Antibody mutations at the surface of an L-PSP family endoribonuclease

The target is an endoribonuclease L-PSP family protein from Acetobacteraceae.

Target sequence: MISPFIQSHTPDNNPHGGHYSHCCTAGGFVFISGQLPITKEGIKLVNVSFEEQVKQVLENINECLISANTTRNMLAQIRVYITDVDNWPIFDKIYADWIGGHKPARAVLNVPQLHYGVAIEAEAVALVAS

Starting antibody Fv, numbered sequentially along each chain: VH: DVQLQESGPSLVKPSQTLSLTCSVTGDSVSSKGWSWIRKFPGNRLEYMGYVHHTGETRYNPSLKSRISITRDTSKNQYYLDLNSVTTEDTATYYCANRTLDYWGQGTLVTVSA VL: DIVLTQSPATLSVTPGNSVSLSCRASQSIGNNVHWYQQKSHESPRLLIKYADRLESGIPSRFSGSGSGTDFTLSINSVETEDFGMYFCQQQFSLPLTFGGGTKLEIK

Here is the predicted structure of the unmutated complex.
Amino acid sequence: MISPFIQSHTPDNNPHGGHYSHCCTAGGFVFISGQLPITKEGIKLVNVSFEEQVKQVLENINECLISANTTRNMLAQIRVYITDVDNWPIFDKIYADWIGGHKPARAVLNVPQLHYGVAIEAEAVALVAS
Amino acid sequence: DVQLQESGPSLVKPSQTLSLTCSVTGDSVSSKGWSWIRKFPGNRLEYMGYVHHTGETRYNPSLKSRISITRDTSKNQYYLDLNSVTTEDTATYYCANRTLDYWGQGTLVTVSA
Amino acid sequence: DIVLTQSPATLSVTPGNSVSLSCRASQSIGNNVHWYQQKSHESPRLLIKYADRLESGIPSRFSGSGSGTDFTLSINSVETEDFGMYFCQQQFSLPLTFGGGTKLEIK
Repeated sequence: MISPFIQSHTPDNNPHGGHYSHCCTAGGFVFISGQLPITKEGIKLVNVSFEEQVKQVLENINECLISANTTRNMLAQIRVYITDVDNWPIFDKIYADWIGGHKPARAVLNVPQLHYGVAIEAEAVALVAS
Repeated sequence: DVQLQESGPSLVKPSQTLSLTCSVTGDSVSSKGWSWIRKFPGNRLEYMGYVHHTGETRYNPSLKSRISITRDTSKNQYYLDLNSVTTEDTATYYCANRTLDYWGQGTLVTVSA
Repeated sequence: DIVLTQSPATLSVTPGNSVSLSCRASQSIGNNVHWYQQKSHESPRLLIKYADRLESGIPSRFSGSGSGTDFTLSINSVETEDFGMYFCQQQFSLPLTFGGGTKLEIK
């Protein structure tokens, strides 16, 4: 049965406030807000390598999946925003290792800037687990 | 700091229901998700199930017809009920948080006639 | 279910030497493996998340590596306090599963 309500979730490792939920479940889907490379301690990873920023963003997506009672293999779509298109192959390699044998829909887009001057942000959609 | 403490009987007869309580301090049972795990003789660990912060539950399919996890927000506790136990259910039972980084101390439950 | 196979089952080591513990997954799970230590009469303790992220408060002699199906926990210069059981655990798909464990014991 698909709930007519929107259920908000907050990952244990990212309790930040704002005018949005970290992720929501609605209609059998989990919608994950754009994740920035921010650690559970609130540290914005602006002065670290692109690789470290990618790993933190993907980890934050995984923590959102957990908070919404689902898993990485239930991802349906991921949209990734990077500020330097030359980093596309670096992202792709780290992502391939992270996603394993699962193949969700994906877009990787170049954008002029991201909040706090970070190099990467990502949002995602998953299915609820049964 | 979050602390978890298991309580309940140490001996249960076959065919009965094993019932355990986890008391949570340092956080609200309704604001987070909570798990039950067990460790069999011979050191095999089994993830049993989880209650989500919304109250929805998820169970290991191997236990689905026998397991129930519930909570009582007024007592800040959550519970494990395992029906129709056999000697194969003898194990140390642990409560833990959703991410499995905080564990209770464990309670040995022996199932025997 | 995803099966995690740990090897060796038992590893005897003299303190001061380094060791590596293996965890092999039955299918690719990306980096979604965690490592736990459990000493006698204690609860499991999280050492490493996501294959290689060392948890706060865990000594730097512990490290993790691997992705896909093959994962390794390494302990550089084993200390007497490190003896006990080590488990890997996957969170890639449900049900969550643990490896069978490796016992690290004094030689």

All structures and binding effects described here are computed, and none has been measured.

The first candidate carries light Q91E, in CDR-L3, where the glutamine only grazes target I66 and T71. The mutation is predicted to improve binding, and the candidate becomes the reference for comparison. The glutamate rests more fully against I66, which may account for the gain, since no salt bridge appears.

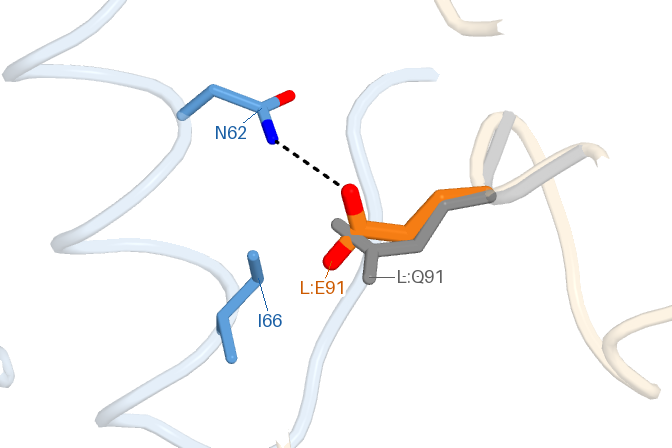
Light Q91E near target N62 and I66, with the old side chain gray, the new one orange and target residues blue. Throughout, dashed lines are the polar contacts of just the one model drawn; the description keeps to bonds found in a majority of the models.

Light N32Y replaces a CDR-L1 asparagine that lies against target R72. The candidate ranks far worse and is dropped. It cannot be placed reliably on the target, perhaps because the ring needs more room than this site offers.

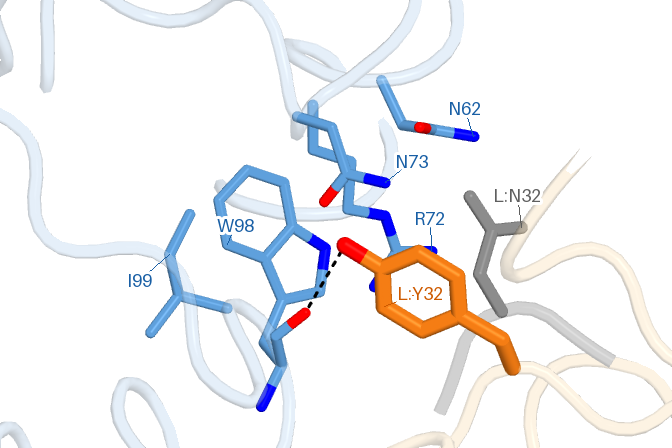
Light N32Y with target N62, R72, N73, W98 and I99.

Light S93A removes a hydroxyl from a CDR-L3 residue touching target N73. Computed binding goes up, and the alanine joins the reference. The contact persists, suggesting that a methyl group suffices and the hydroxyl was contributing little.

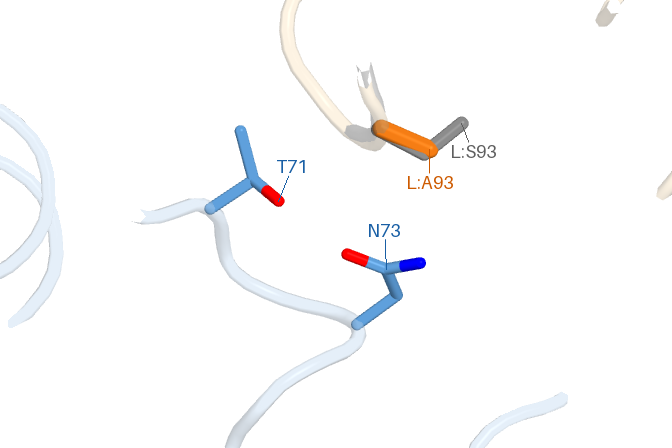
Light S93A beside target T71 and N73.

The next candidate combines light N32S, Y50V, E91M and A93L. Light N32, E91 and A93 touch target R72, I66 and N73, respectively, while light Y50 in CDR-L2 lies against E59 and hydrogen-bonds to N62 and E63. The set is predicted to impair binding severely and is discarded. No dependable complex emerges. Valine cannot supply the tyrosine's hydrogen bonds, but any of the mutations could be responsible.

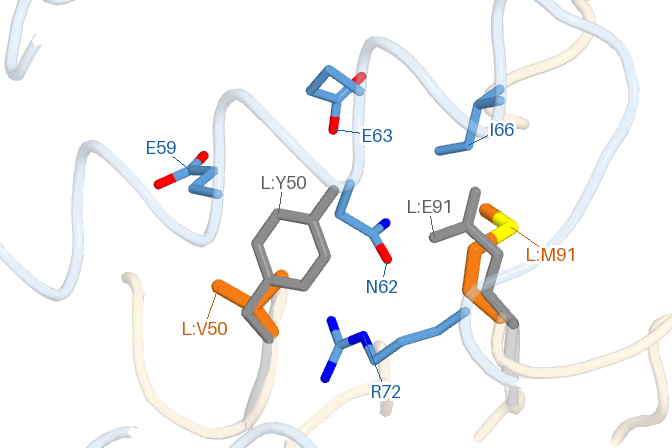
Light Y50V and E91M overlaid on the reference pose, near target E59, N62, E63, I66 and R72.

Light A93K puts a long, charged side chain where alanine meets target N73. This is expected to hurt, so alanine stays. Lysine still touches N73, and heavy H53 and R58 add contacts with target H9 and N69, so the contacts do not explain the decline. Positive charge near target R72 is one possible cost.

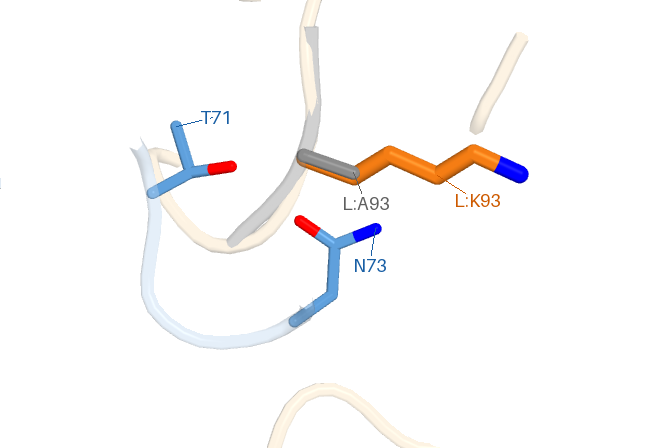
Light A93K beside target T71 and N73.

Heavy R98H is paired with light S28T. The CDR-H3 arginine forms a salt bridge with target D12 and touches I66, while the CDR-L1 serine lies against target G100 and hydrogen-bonds to the G101 backbone. The pair ranks worse and is set aside. Histidine keeps I66 but trades the salt bridge for a hydrogen bond, and threonine keeps G100 but loses the G101 bond. Either loss might outweigh the small gains elsewhere.

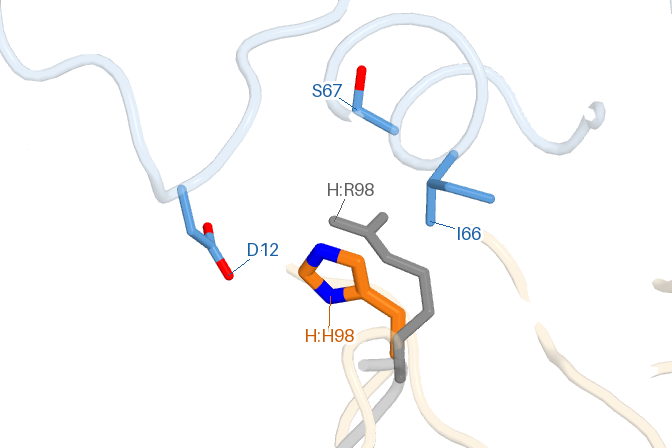
Heavy R98H with target D12, I66 and S67.

Light N32D turns the amide beside target R72 into a carboxylate. Computed binding goes up, and the mutation is kept. Aspartate preserves the contact and adds a salt bridge to R72, probably because it supplies a complementary charge with almost no change in shape.

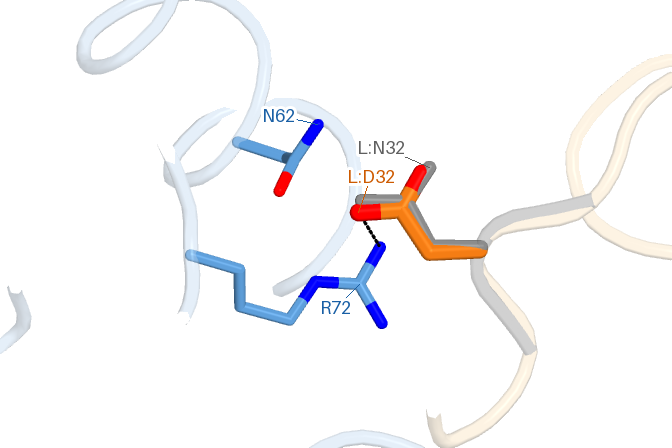
Light N32D with target N62 and R72.

Heavy T54H and light L94N come together. The CDR-H2 threonine skims target Q7 and H9, and the CDR-L3 leucine sits against target T71. The candidate ranks far worse, leaving the reference unchanged. Histidine leans on Q7, but asparagine only brushes T71 and A129. Heavy H53 also loses its hydrogen bond to target H9, and light R53 fits less closely against E59. Lost nonpolar contact and a disturbed CDR-H2 are both plausible causes.

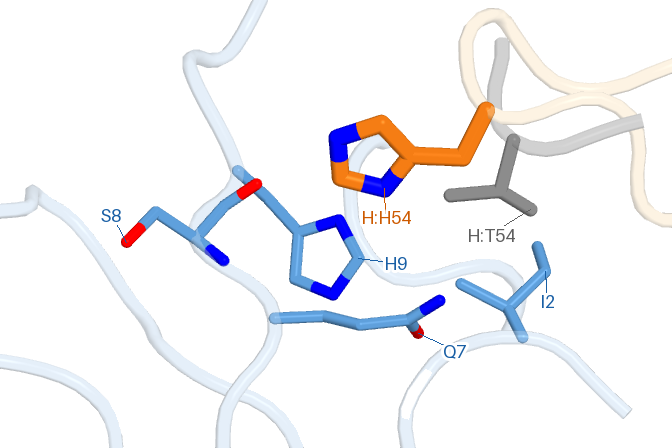
Heavy T54H near target I2, Q7, S8 and H9.

Heavy T54G removes that same threonine side chain, with its faint contacts to target Q7 and H9. Computed binding is essentially unchanged, and the reference keeps threonine. Glycine still grazes Q7, and the side chain here appears to contribute little.

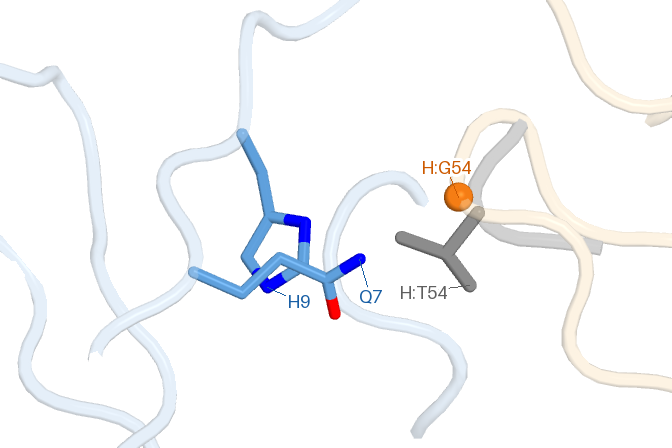
Heavy T54G near target Q7 and H9.

Light D32M replaces the aspartate that pairs with target R72. Computed binding goes down sharply, and aspartate is retained. The model finds no convincing placement. Lost charge is unlikely to be the whole reason, since neutral asparagine is tolerated. Taken with tyrosine, methionine suggests that this site needs a short, polar side chain.

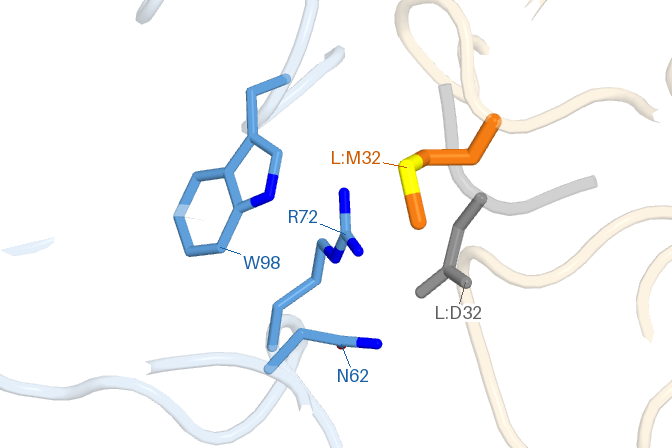
Light D32M with target N62, R72 and W98.

Another candidate joins heavy H52N and H53S with light E91M and A93T. In CDR-H2, heavy H52 hydrogen-bonds to the target S67 backbone and touches N69, and heavy H53 hydrogen-bonds to target H9. The light residues meet target I66 and N73. The combination is expected to hurt badly and is not kept. Its binding geometry is uncertain. Shorter replacements may not reach the histidines' partners, though the light mutations could also be at fault.

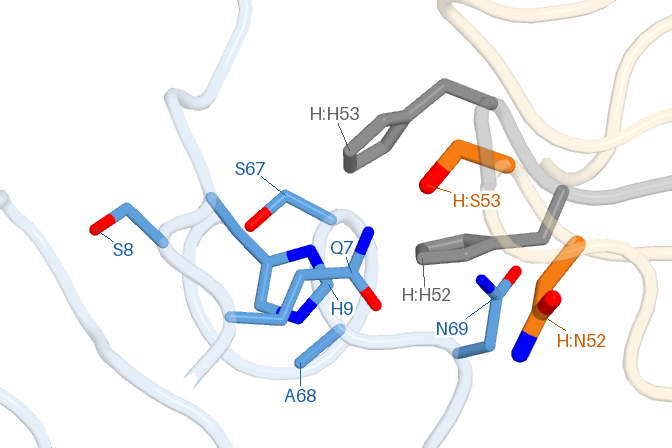
Heavy H52N and H53S near target Q7, H9, S67 and N69.

Heavy Y50F and R98Q alter a CDR-H2 tyrosine resting on target N69 and the CDR-H3 arginine, which in the current reference touches I66 without a steady salt bridge to D12. Together they are predicted to improve binding, and both enter the reference. Phenylalanine keeps the N69 contact, while glutamine stays against I66 and hydrogen-bonds to its backbone. Heavy R58 and light E91 gain hydrogen bonds to target N69 and N62. These polar contacts may explain the gain, which cannot be assigned to either mutation alone.

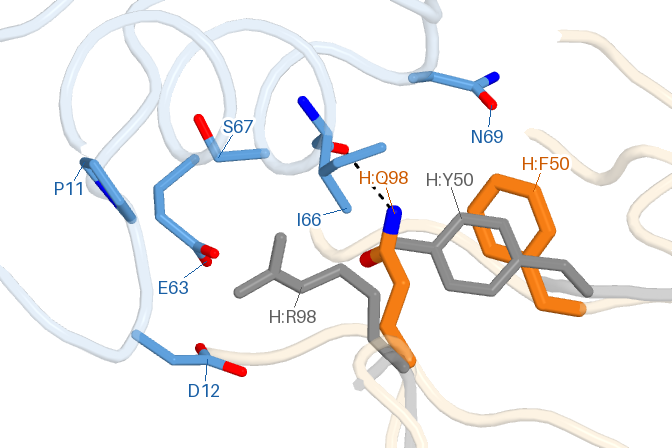
Heavy R98Q and Y50F near target D12, I66, S67 and N69.

Heavy F50H, E56R, R58N and D101Y are then combined. In CDR-H2, F50 rests on target N69, E56 grazes it, and R58 hydrogen-bonds to it and to the backbone of target A129 and S130. Heavy D101 in CDR-H3 has no stable partner. The candidate ranks better and becomes the reference. Heavy H50 and N58 hydrogen-bond to N69, heavy H52 gains a bond to its backbone, and heavy R56 takes over the A129 backbone. Heavy Y101 only skims target E63, which loses its salt bridge to light K49. The richer network around N69 is a likely benefit, though no mutation is isolated.

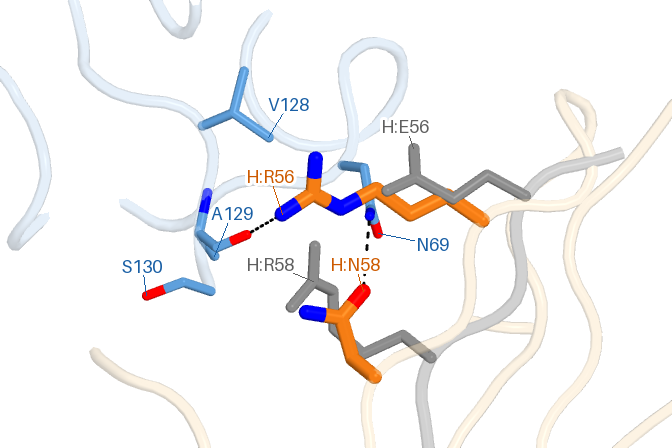
Heavy R58N and E56R with target N69, V128, A129 and S130.

Light G30V adds a branched side chain where a CDR-L1 glycine lightly meets target D97, W98, I99 and G100. It is predicted to impair binding greatly, so glycine remains. No trustworthy arrangement is found. Valine may crowd this stretch of the target or disfavor a loop shape that glycine allows.

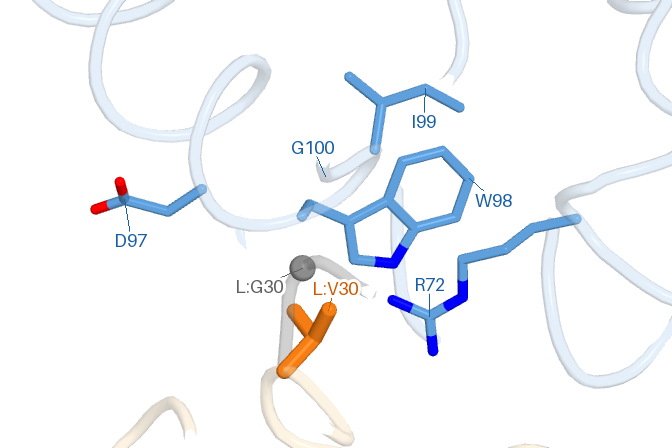
Light G30V near target R72 and D97 through G100.

Heavy K32Y is combined with light S28E, E91Y and L94I. Heavy K32 in CDR-H1 touches target D12, and light S28 lies against G100 and hydrogen-bonds to the G101 backbone. Light E91 now only brushes target N62, I66 and T71, while light L94 contacts T71 and A129. Computed binding goes down, and the reference stands. The heavy tyrosine keeps D12 and the light one settles against I66 and T71, but glutamate loses the G101 bonds and isoleucine scarcely reaches T71. Light N31 and F92 also lose backbone bonds to target D97 and N73. A loosened light chain may outweigh new heavy-chain contacts with D12, I66 and N69.

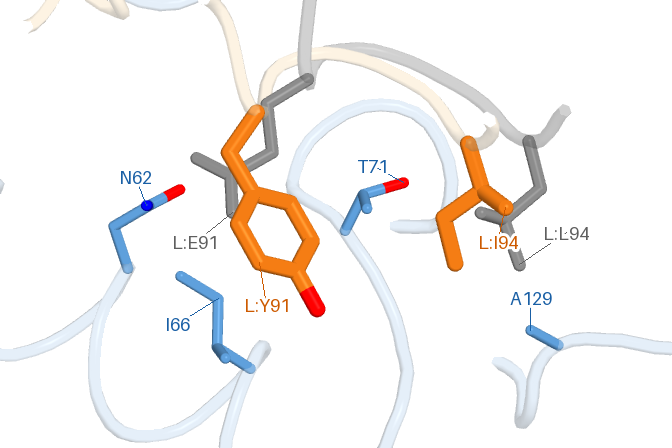
Light E91Y and L94I with target N62, I66, T71 and A129.

The best design overall carries light N32D, Q91E and S93A with heavy Y50H, E56R, R58N, R98Q and D101Y. It ranks far better than the start, and its interface is confidently predicted.

Final sequence: VH: DVQLQESGPSLVKPSQTLSLTCSVTGDSVSSKGWSWIRKFPGNRLEYMGHVHHTGRTNYNPSLKSRISITRDTSKNQYYLDLNSVTTEDTATYYCANQTLYYWGQGTLVTVSA VL: DIVLTQSPATLSVTPGNSVSLSCRASQSIGNDVHWYQQKSHESPRLLIKYADRLESGIPSRFSGSGSGTDFTLSINSVETEDFGMYFCQQEFALPLTFGGGTKLEIK

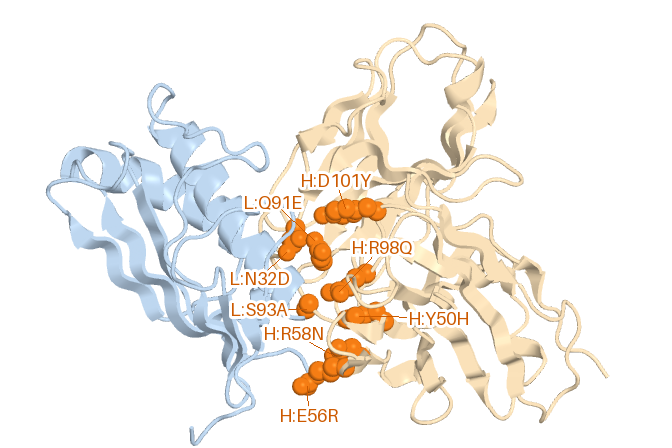
The final complex, with the target pale blue, the antibody pale orange and side chains that differ from the start as orange spheres.

The predictions favor a compact light chain that complements the target's charges. The clearest preferences are aspartate at light 32 facing target R72, glycine at light 30, alanine at light 93 beside N73, and glutamate over glutamine at light 91 near I66. Bulk at light 30 or 32 and lysine at light 93 are best avoided. Less directly, the results support keeping light S28 against the G101 backbone, nonpolar light L94 on T71, and light Y50 and R53 bonded to N62 and E59.

On the heavy chain, the predictions favor hydrogen-bonding side chains: H50, H52 and N58 around target N69, H53 toward H9, and R56 and Q98 toward the backbone of A129 and I66. These preferences rest on combined mutations and are less certain individually. Heavy 54, at the edge of the interface, appears to need no side chain at all.